Minibinder variants against 5-formyltetrahydrofolate cyclo-ligase

The target is 5-formyltetrahydrofolate cyclo-ligase from Sphingomonadales.

Target sequence: MSDDTDKATLRAIARQRRRAFVASLDPLAHRLAFKVIPSPLARRLADAQVVALYMGLDDEAPAQRLAAPLQAMGKTLALPRVLDRLGSMDFLSWRPEDRLFPGLFGTSHPEPTGDPVTPDVIVAPLIGFDRAMNRLGQGGGYYDRVFARYPDALRLGLAWSVQEHDDLPADPWDLPLNLILTEVELIEGYEA

Starting binder, 63 residues: MAKKKVSEKVAIFLAELLKESEDDFDEDLEELIELQDPEKDPEAVEKLEEALEAAEERKRRRQ

Modelled complex:
């Protein structure tokens, strides 16, 4: 069995498809994507206080666009900070006007003078997803560890629709996403 | 000057989102309508026009 080779191949194909899709996306559609929270998602977030975002890079779905509508809902935002080479992360509160500081391995994070926060919702980047709510990540395991560290947090995947696959490989111990938001739909899982 | 069209699925989803938004997206909605082909994407045009009408109604209520 060559499951690791299969995942590496899936990641390469998925990255190329995402790059091509975003490069071809109409500028208006790109500008409007992820700027408004669908009402069903807003209802799922009603009791949450802390929403962890990521800063979308390159052709990633731009989670930072959710900042304005989440602030309008009264939510505290957070961004990840990488703590070590083993993939540990915590979350620091953040506002869009805040400067970001250089962190480990080329990452950036909010000013680290405050205490870390515990997210109620984690918006996670992904390379691919499927309708069983499995996520194919970058390969470093960072968000798998985050999900394990914050098991009570709602797991929201943010993706472009082209990142959908059939039957992604899944380990039985990996936590599936609860929700996936793309530029064309909100996908809700059965568990939450 | 590559004129890329907004797909019907994207247009319909945006119409649904913007119909409920309190923010002013009138110009964006008008531009989205102009990018649709009403013969190929009649549902997208209908949904976008409904969203624009809803946005105009909200403006009248505030005035």
């Amino acid at each position: 069995m060559s499951d690791d080779t299969d995942k590496a191949t899936l990641r390469a194909i998925a990255r190329q498809r995402r790059r091509a899709f975003v490069a071809s996306l109409d500028p208006l559609a790109h500008r409007l994507a992820f700027k408004v929270i669908p009402s069903p998602l807003a209802r799922r977030l009603a009791d949450a206080q802390v929403v962890a975002l990521y800063m979308g890079l390159d052709d990633e779905a731009p989670a930072q666009r959710l900042a304005a509508p989440l602030q309008a809902m009264g939510k505290t935002l957070a961004l990840p900070r990488v703590l070590d080479r083993l993939g540990s992360m915590d979350f620091l509160s953040w506002r869009p006007e805040d400067r970001l500081f250089p962190g480990l391995f080329g990452t950036s994070h909010p000013e680290p003078t405050g205490d870390p926060v515990t997210p109620d919702v984690i918006v996670a980047p992904l390379i691919g997803f499927d309708r069983a709510m499995n996520r194919l990540g970058q390969g470093g395991g960072y968000y798998d560890r985050v999900f394990a560290r914050y098991p009570d947090a709602l797991r929201l995947g943010l993706a472009w629709s082209v990142q959908e696959h059939d039957d992604l490989p899944a380990d039985p111990w990996d936590l599936p996403l609860n929700l996936i938001l793309t530029e064309v739909e909100l996908i809700e899982g059965y568990e939450a | 000057m590559a004129k890329k069209k907004v797909s019907e699925k994207v247009a319909i989803f945006l119409a649904e989102l913007l119909k409920e938004s309190e923010d002013d997206f009138d110009e964006d909605l008008e531009e989205l309508i102009e990018l649709q082909d009403p013969e190929k994407d009649p549902e997208a045009v209908e949904k976008l026009e409904e969203a624009l009408e809803a946005a105009e109604e909200r403006k009248r209520r505030r005035q």

All structures and binding effects here are computed predictions, with no experimental measurement behind them.

F13I+E31G, made on the starting design, is predicted to destabilize the complex strongly. Binder F13, in helix 1, lies against target L181, E183, V184 and E185, while binder E31, in helix 2, rests on target L28. The variant cannot be placed reliably, so its contacts are unknown. Isoleucine probably covers less surface than the flat ring, and glycine removes a side chain and tends to loosen a helix.

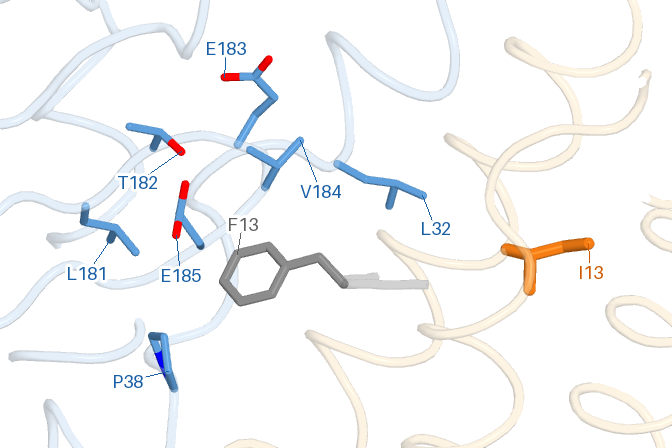
F13I overlaid on the starting pose near target L181 and E183 to E185, with the old side chain gray, the new one orange and target residues blue. The close-ups each come from a single predicted structure, whose polar contacts are dashed; the discussion ignores those that don't recur across predictions.

With V10N+S21Y, the prediction is a much less stable complex than the start. Binder V10, in helix 1, contacts target V184, and binder loop residue S21 only grazes target V36. No dependable binding mode emerges. A short, polar asparagine may be a poor partner for the target valine, or tyrosine may be too bulky for the loop position.

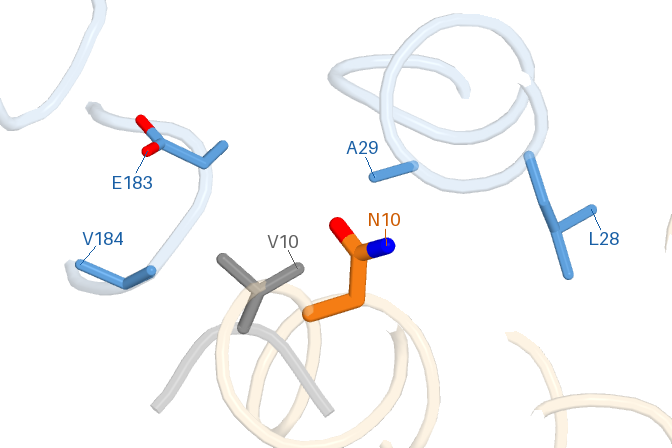
V10N beside target A29, E183 and V184.

S21T+F25Y+E31R+L32I is predicted to destabilize the starting complex by a wide margin. Binder position 31 trades its packing on target L28 for a positive charge close to target R31, a likely source of repulsion. In helix 2, binder I32 keeps target L28 but loses target L32. In the binder loop, Y25 keeps target L32 but loses target V36, and T21 has no persistent contact. Binder K4 also loses its hydrogen bond to the backbone of target A23 and its packing on target D26. No single substitution can be blamed.

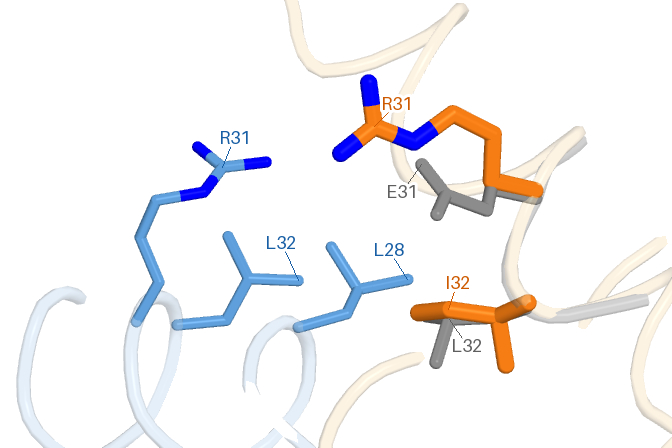
Binder L32I and E31R with target L28, R31 and L32.

A large destabilization is predicted for L14V+L17R+E20D+F25W. In the starting design, binder L14 and L17 of helix 1 and loop residue F25 together cover target L32, V36 and P38, while binder E20 brushes target S39. The variant's placement is uncertain. Arginine brings a charge to a nonpolar patch, and the smaller valine and larger tryptophan may further spoil the fit.

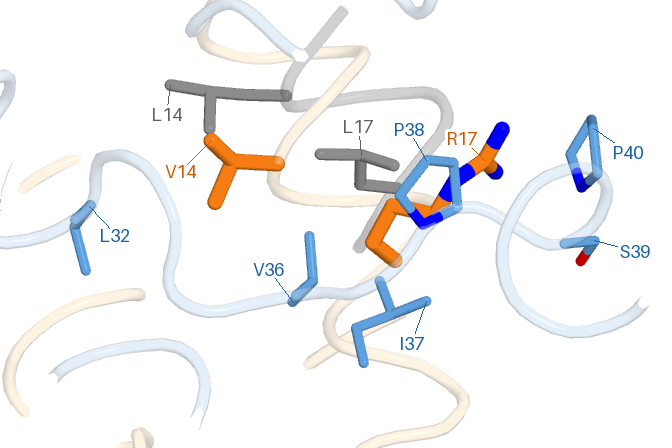
L17R and L14V near target L32, V36 and P38.

L14I+L17Y+E31W+L35H is also predicted to leave the complex far less stable. It alters the binder leucines that meet target L32, V36 and P38, the glutamate on target L28, and binder L35, which skims target D26 and L28 from helix 2. There is no trustworthy new pose to inspect, but three added rings and a differently branched side chain could plausibly disrupt the packing of both helices.

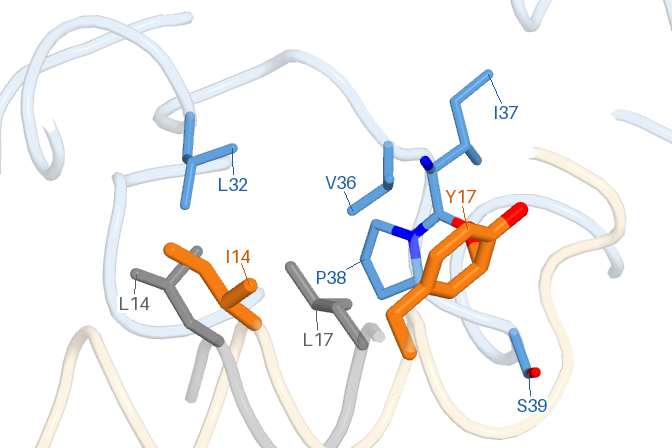
L17Y and L14I with target L32 and V36 to S39.

K4Y+V10M is predicted to stabilize the complex and becomes the current lead. Where valine touched only target V184, binder M10 reaches target A29, A33, E183 and V184, its long, flexible side chain spanning two segments of the target. Binder Y4, in the N-terminal loop, gives up the hydrogen bond to target A23 and hardly meets target S24 and D26. The contacts point to methionine as the source of the gain, although neither substitution is tested alone.

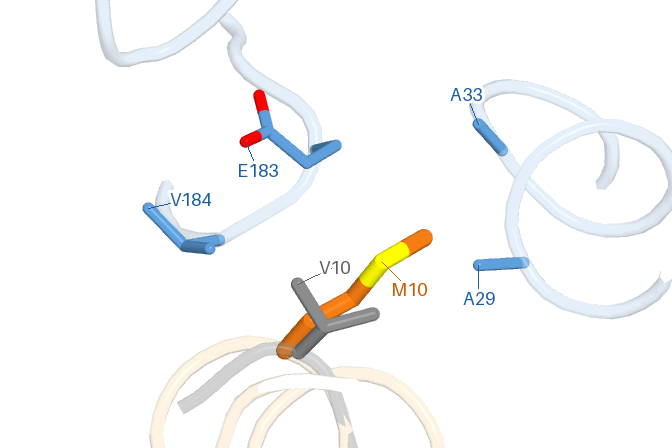
V10M among target A29, A33, E183 and V184.

On this lead, Y4R+F13L+L32M+L35Y is predicted to be strongly destabilizing. Binder Y4 and L35 have little contact to lose, but F13 covers the target's L181 to E185 stretch and binder L32 sits against target L28 and L32. The variant finds no convincing pose. Leucine and methionine keep these two positions hydrophobic, so shape may matter there as well.

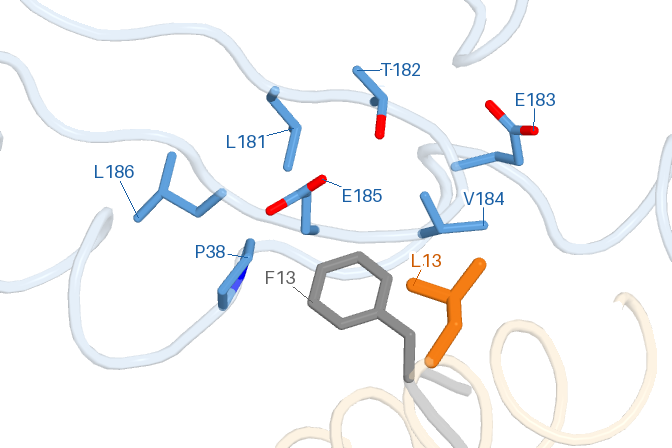
F13L overlaid on the lead's pose, with target P38 and L181 to L186.

Y4K+K5Y+F25Y+E34G gives a complex predicted to be more stable, and all four substitutions pass into the current lead. The restored binder K4 again hydrogen-bonds to the backbone of target A23 and lies along target S24 to P27. Binder position 5, previously just grazing target D26, now forms backbone-to-backbone hydrogen bonds with target S24 and D26, and binder L35 gains packing on D26. Binder Y25 meets target L32 and V36 as phenylalanine did, and position 34 in helix 2 stays off the interface. Better anchoring of the N-terminal loop is a reasonable explanation for the combined effect.

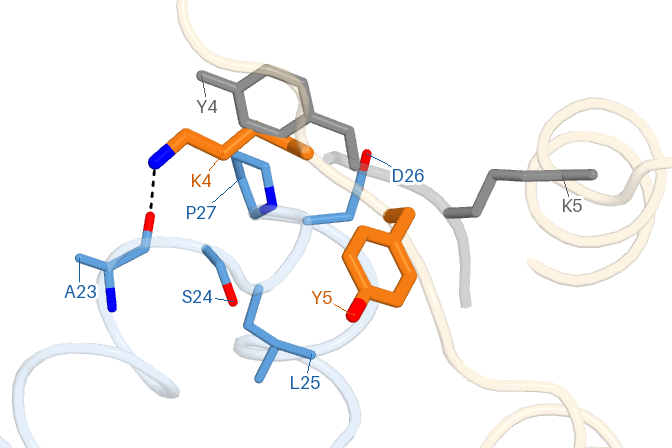
Y4K and K5Y along target A23 to P27.

K4Q+F13L+L18D+D28H is predicted to destabilize the complex severely. It replaces the hydrogen-bonding lysine, the ring at binder position 13, and binder D28, which contacts target L28 and L32 from helix 2. It also puts a charge at binder position 18 in helix 1, at the fringe of the nonpolar target residues L32 and V36. Any of these could contribute, and the modelled pose is too uncertain to distinguish them.

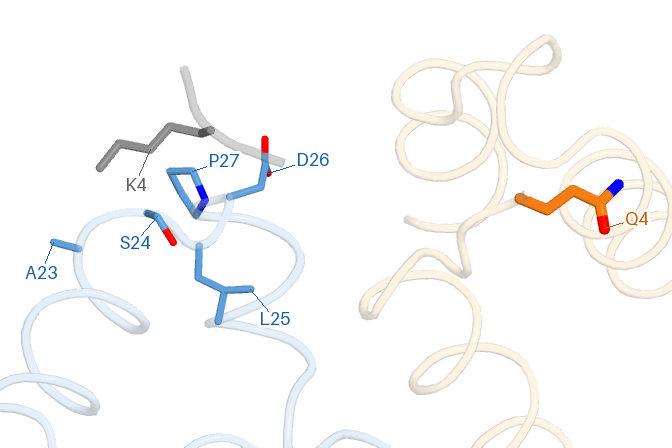
K4Q overlaid on the lead's pose beside target A23 to P27.

For K4R+Y5K+M10A+Q63R, the prediction is a less stable complex. Binder R4 keeps only target S24, K5 loses the backbone hydrogen bonds, and L35 leaves target D26. Binder A10 no longer reaches target A29 or A33 and only brushes E183 and V184. The binder's C-terminal residue makes no lasting contact either way. The loss probably reflects a looser N-terminal loop together with an underfilled site at position 10.

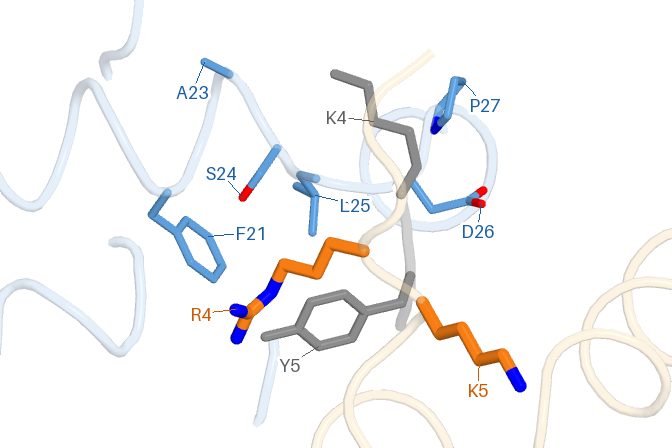
K4R and Y5K near target F21 and A23 to P27.

Y5F+M10Q is predicted to leave stability about unchanged, so the current lead stays. Binder F5 keeps the backbone hydrogen bonds and packs against target S24, suggesting that the tyrosine hydroxyl is dispensable. Binder Q10 loses target A33 but retains A29 and E183 and adds a hydrogen bond to the A29 backbone. A polar side chain therefore seems acceptable here if it is long enough.

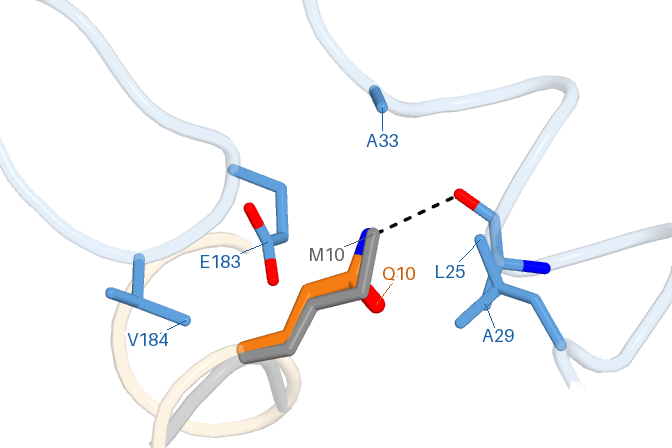
M10Q with target A29, A33, E183 and V184.

Y5H+F13V is predicted to destabilize the complex greatly. The lead's Y5 bonds to the target through its backbone, which histidine could in principle also do, whereas valine has far less surface than F13 to offer target L181 and E183 to E185. Loss of the ring is the likelier cause, though no reliable pose is available to confirm it.

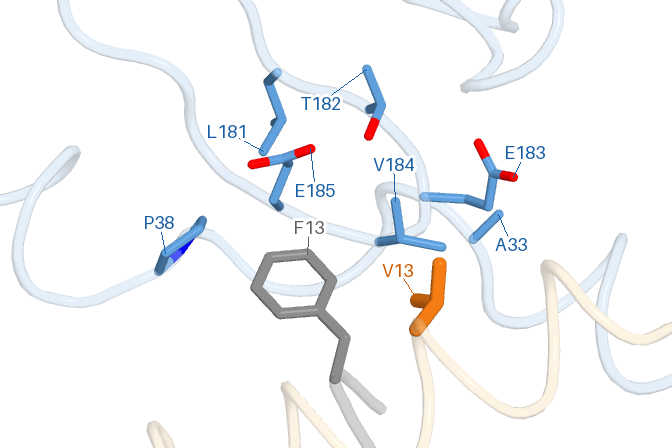
F13V overlaid on the lead's pose near target P38 and L181 to E185.

Q36M+E56Q is predicted to stabilize the complex, and both substitutions join the current lead. Binder position 36 is in a loop and position 56 in helix 3, and neither holds a contact with the target before or after. The contacts do not explain this gain.

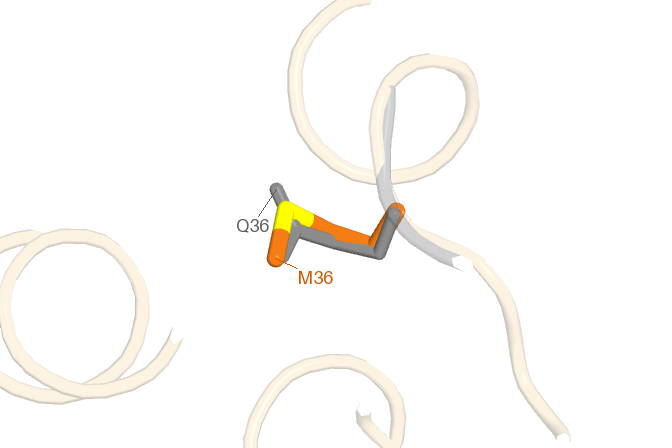
Q36M, with no target residue close enough to be drawn.

K9I+D28F brings a large predicted drop in the stability of the complex. In the lead, binder K9 of helix 1 rests on target V184, and binder D28 forms a salt bridge with target R31 while touching target L28 and L32. The variant has no well-defined placement. Phenylalanine cannot make that salt bridge and may crowd the leucines, and isoleucine may fit less well than the flexible lysine.

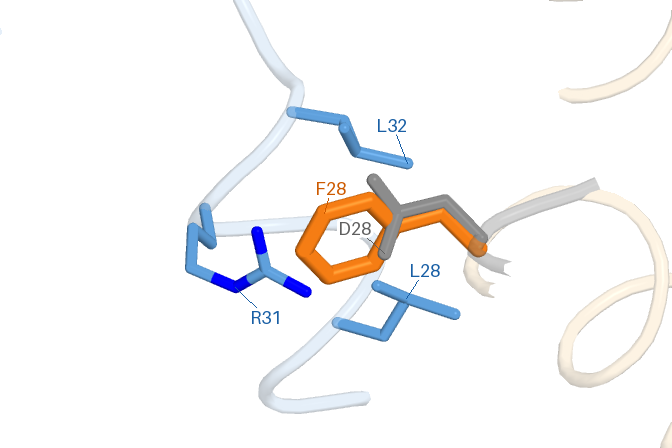
Binder D28F overlaid on the lead's pose with target L28, R31 and L32.

E20F+L32T is predicted to destabilize the complex heavily. Binder E20 has no regular target partner in the lead, while binder L32 nestles against target L28 and L32. The new contacts cannot be established, but a small, polar threonine would be expected to weaken this leucine cluster. An effect of the added phenylalanine cannot be excluded.

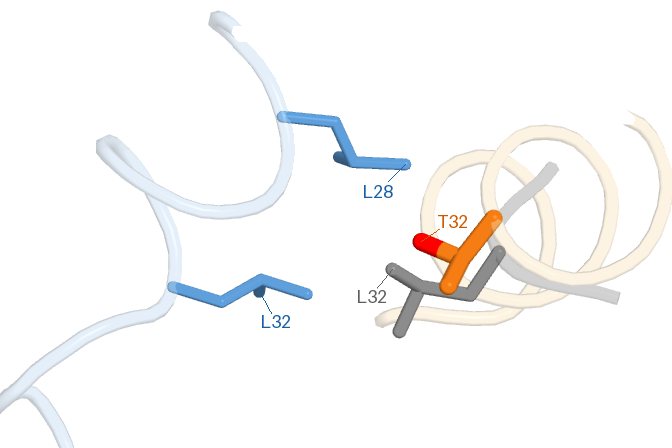
Binder L32T facing target L28 and L32.

With Y5Q+K9R+L32I+L35I, the complex is predicted to lose stability. Binder Q5, I32 and I35 keep their predecessors' partners. Binder R9 stays on target V184 and gains a salt bridge with target E185, but also approaches the like charge of target R131. Binder D28 and E31 both slip off target L28, although E31 gains a salt bridge with target R31. Poorer seating of helix 2 may account for the result.

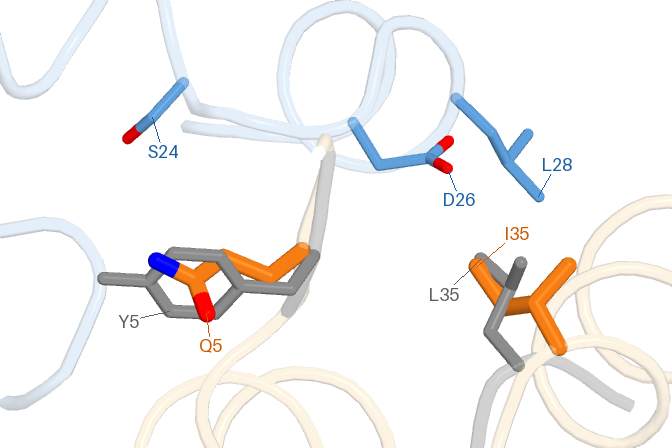
Y5Q and L35I with target S24, D26 and L28.

K9R+E31D is predicted to have a roughly neutral effect and is not carried forward. Binder R9 again touches target V184 and pairs with E185 while lying near R131, so attraction and repulsion may offset each other. The shorter binder D31 scarcely reaches target L28, which suggests that this contact alone is of modest importance.

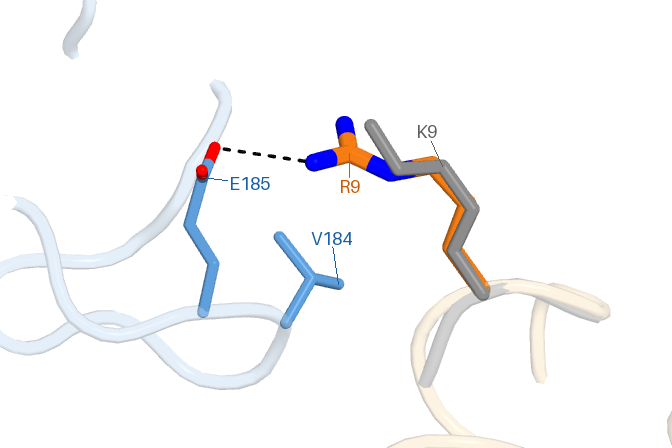
K9R beside target V184 and E185.

The best design overall is the lead obtained with Q36M+E56Q. It differs from the start by K5Y+V10M+F25Y+E34G+Q36M+E56Q and is predicted to form a far more stable complex, with a confidently modelled interface.

Final sequence: MAKKYVSEKMAIFLAELLKESEDDYDEDLEELIGLMDPEKDPEAVEKLEEALEAAQERKRRRQ

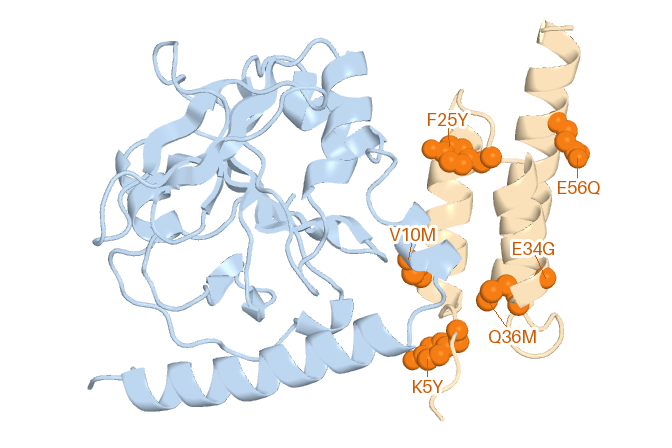
The whole final complex, with the target pale blue, the binder pale orange and side chains that differ from the start as orange spheres.

The predictions favor a binder whose N-terminal loop follows target A23 to P27, with lysine at position 4 and backbone hydrogen bonds from position 5, where tyrosine or phenylalanine serves. In helix 1, they favor a long side chain at position 10, methionine or glutamine, reaching target A29 and E183, along with F13 on target L181 and E183 to E185. Binder L14, L17 and an aromatic residue at 25 cover target L32, V36 and P38. In helix 2, binder L32 fits against target L28 and L32, and binder D28 pairs with target R31.

The predictions disfavor replacing the F13 ring with an aliphatic side chain, placing alanine or asparagine at position 10, putting charges on the nonpolar patch, and bringing arginine close to target R31. Every variant that changes binder L14, L17, D28 or L32 is also predicted to destabilize the complex. Because all substitutions are made in combinations, these preferences for individual positions remain inferences.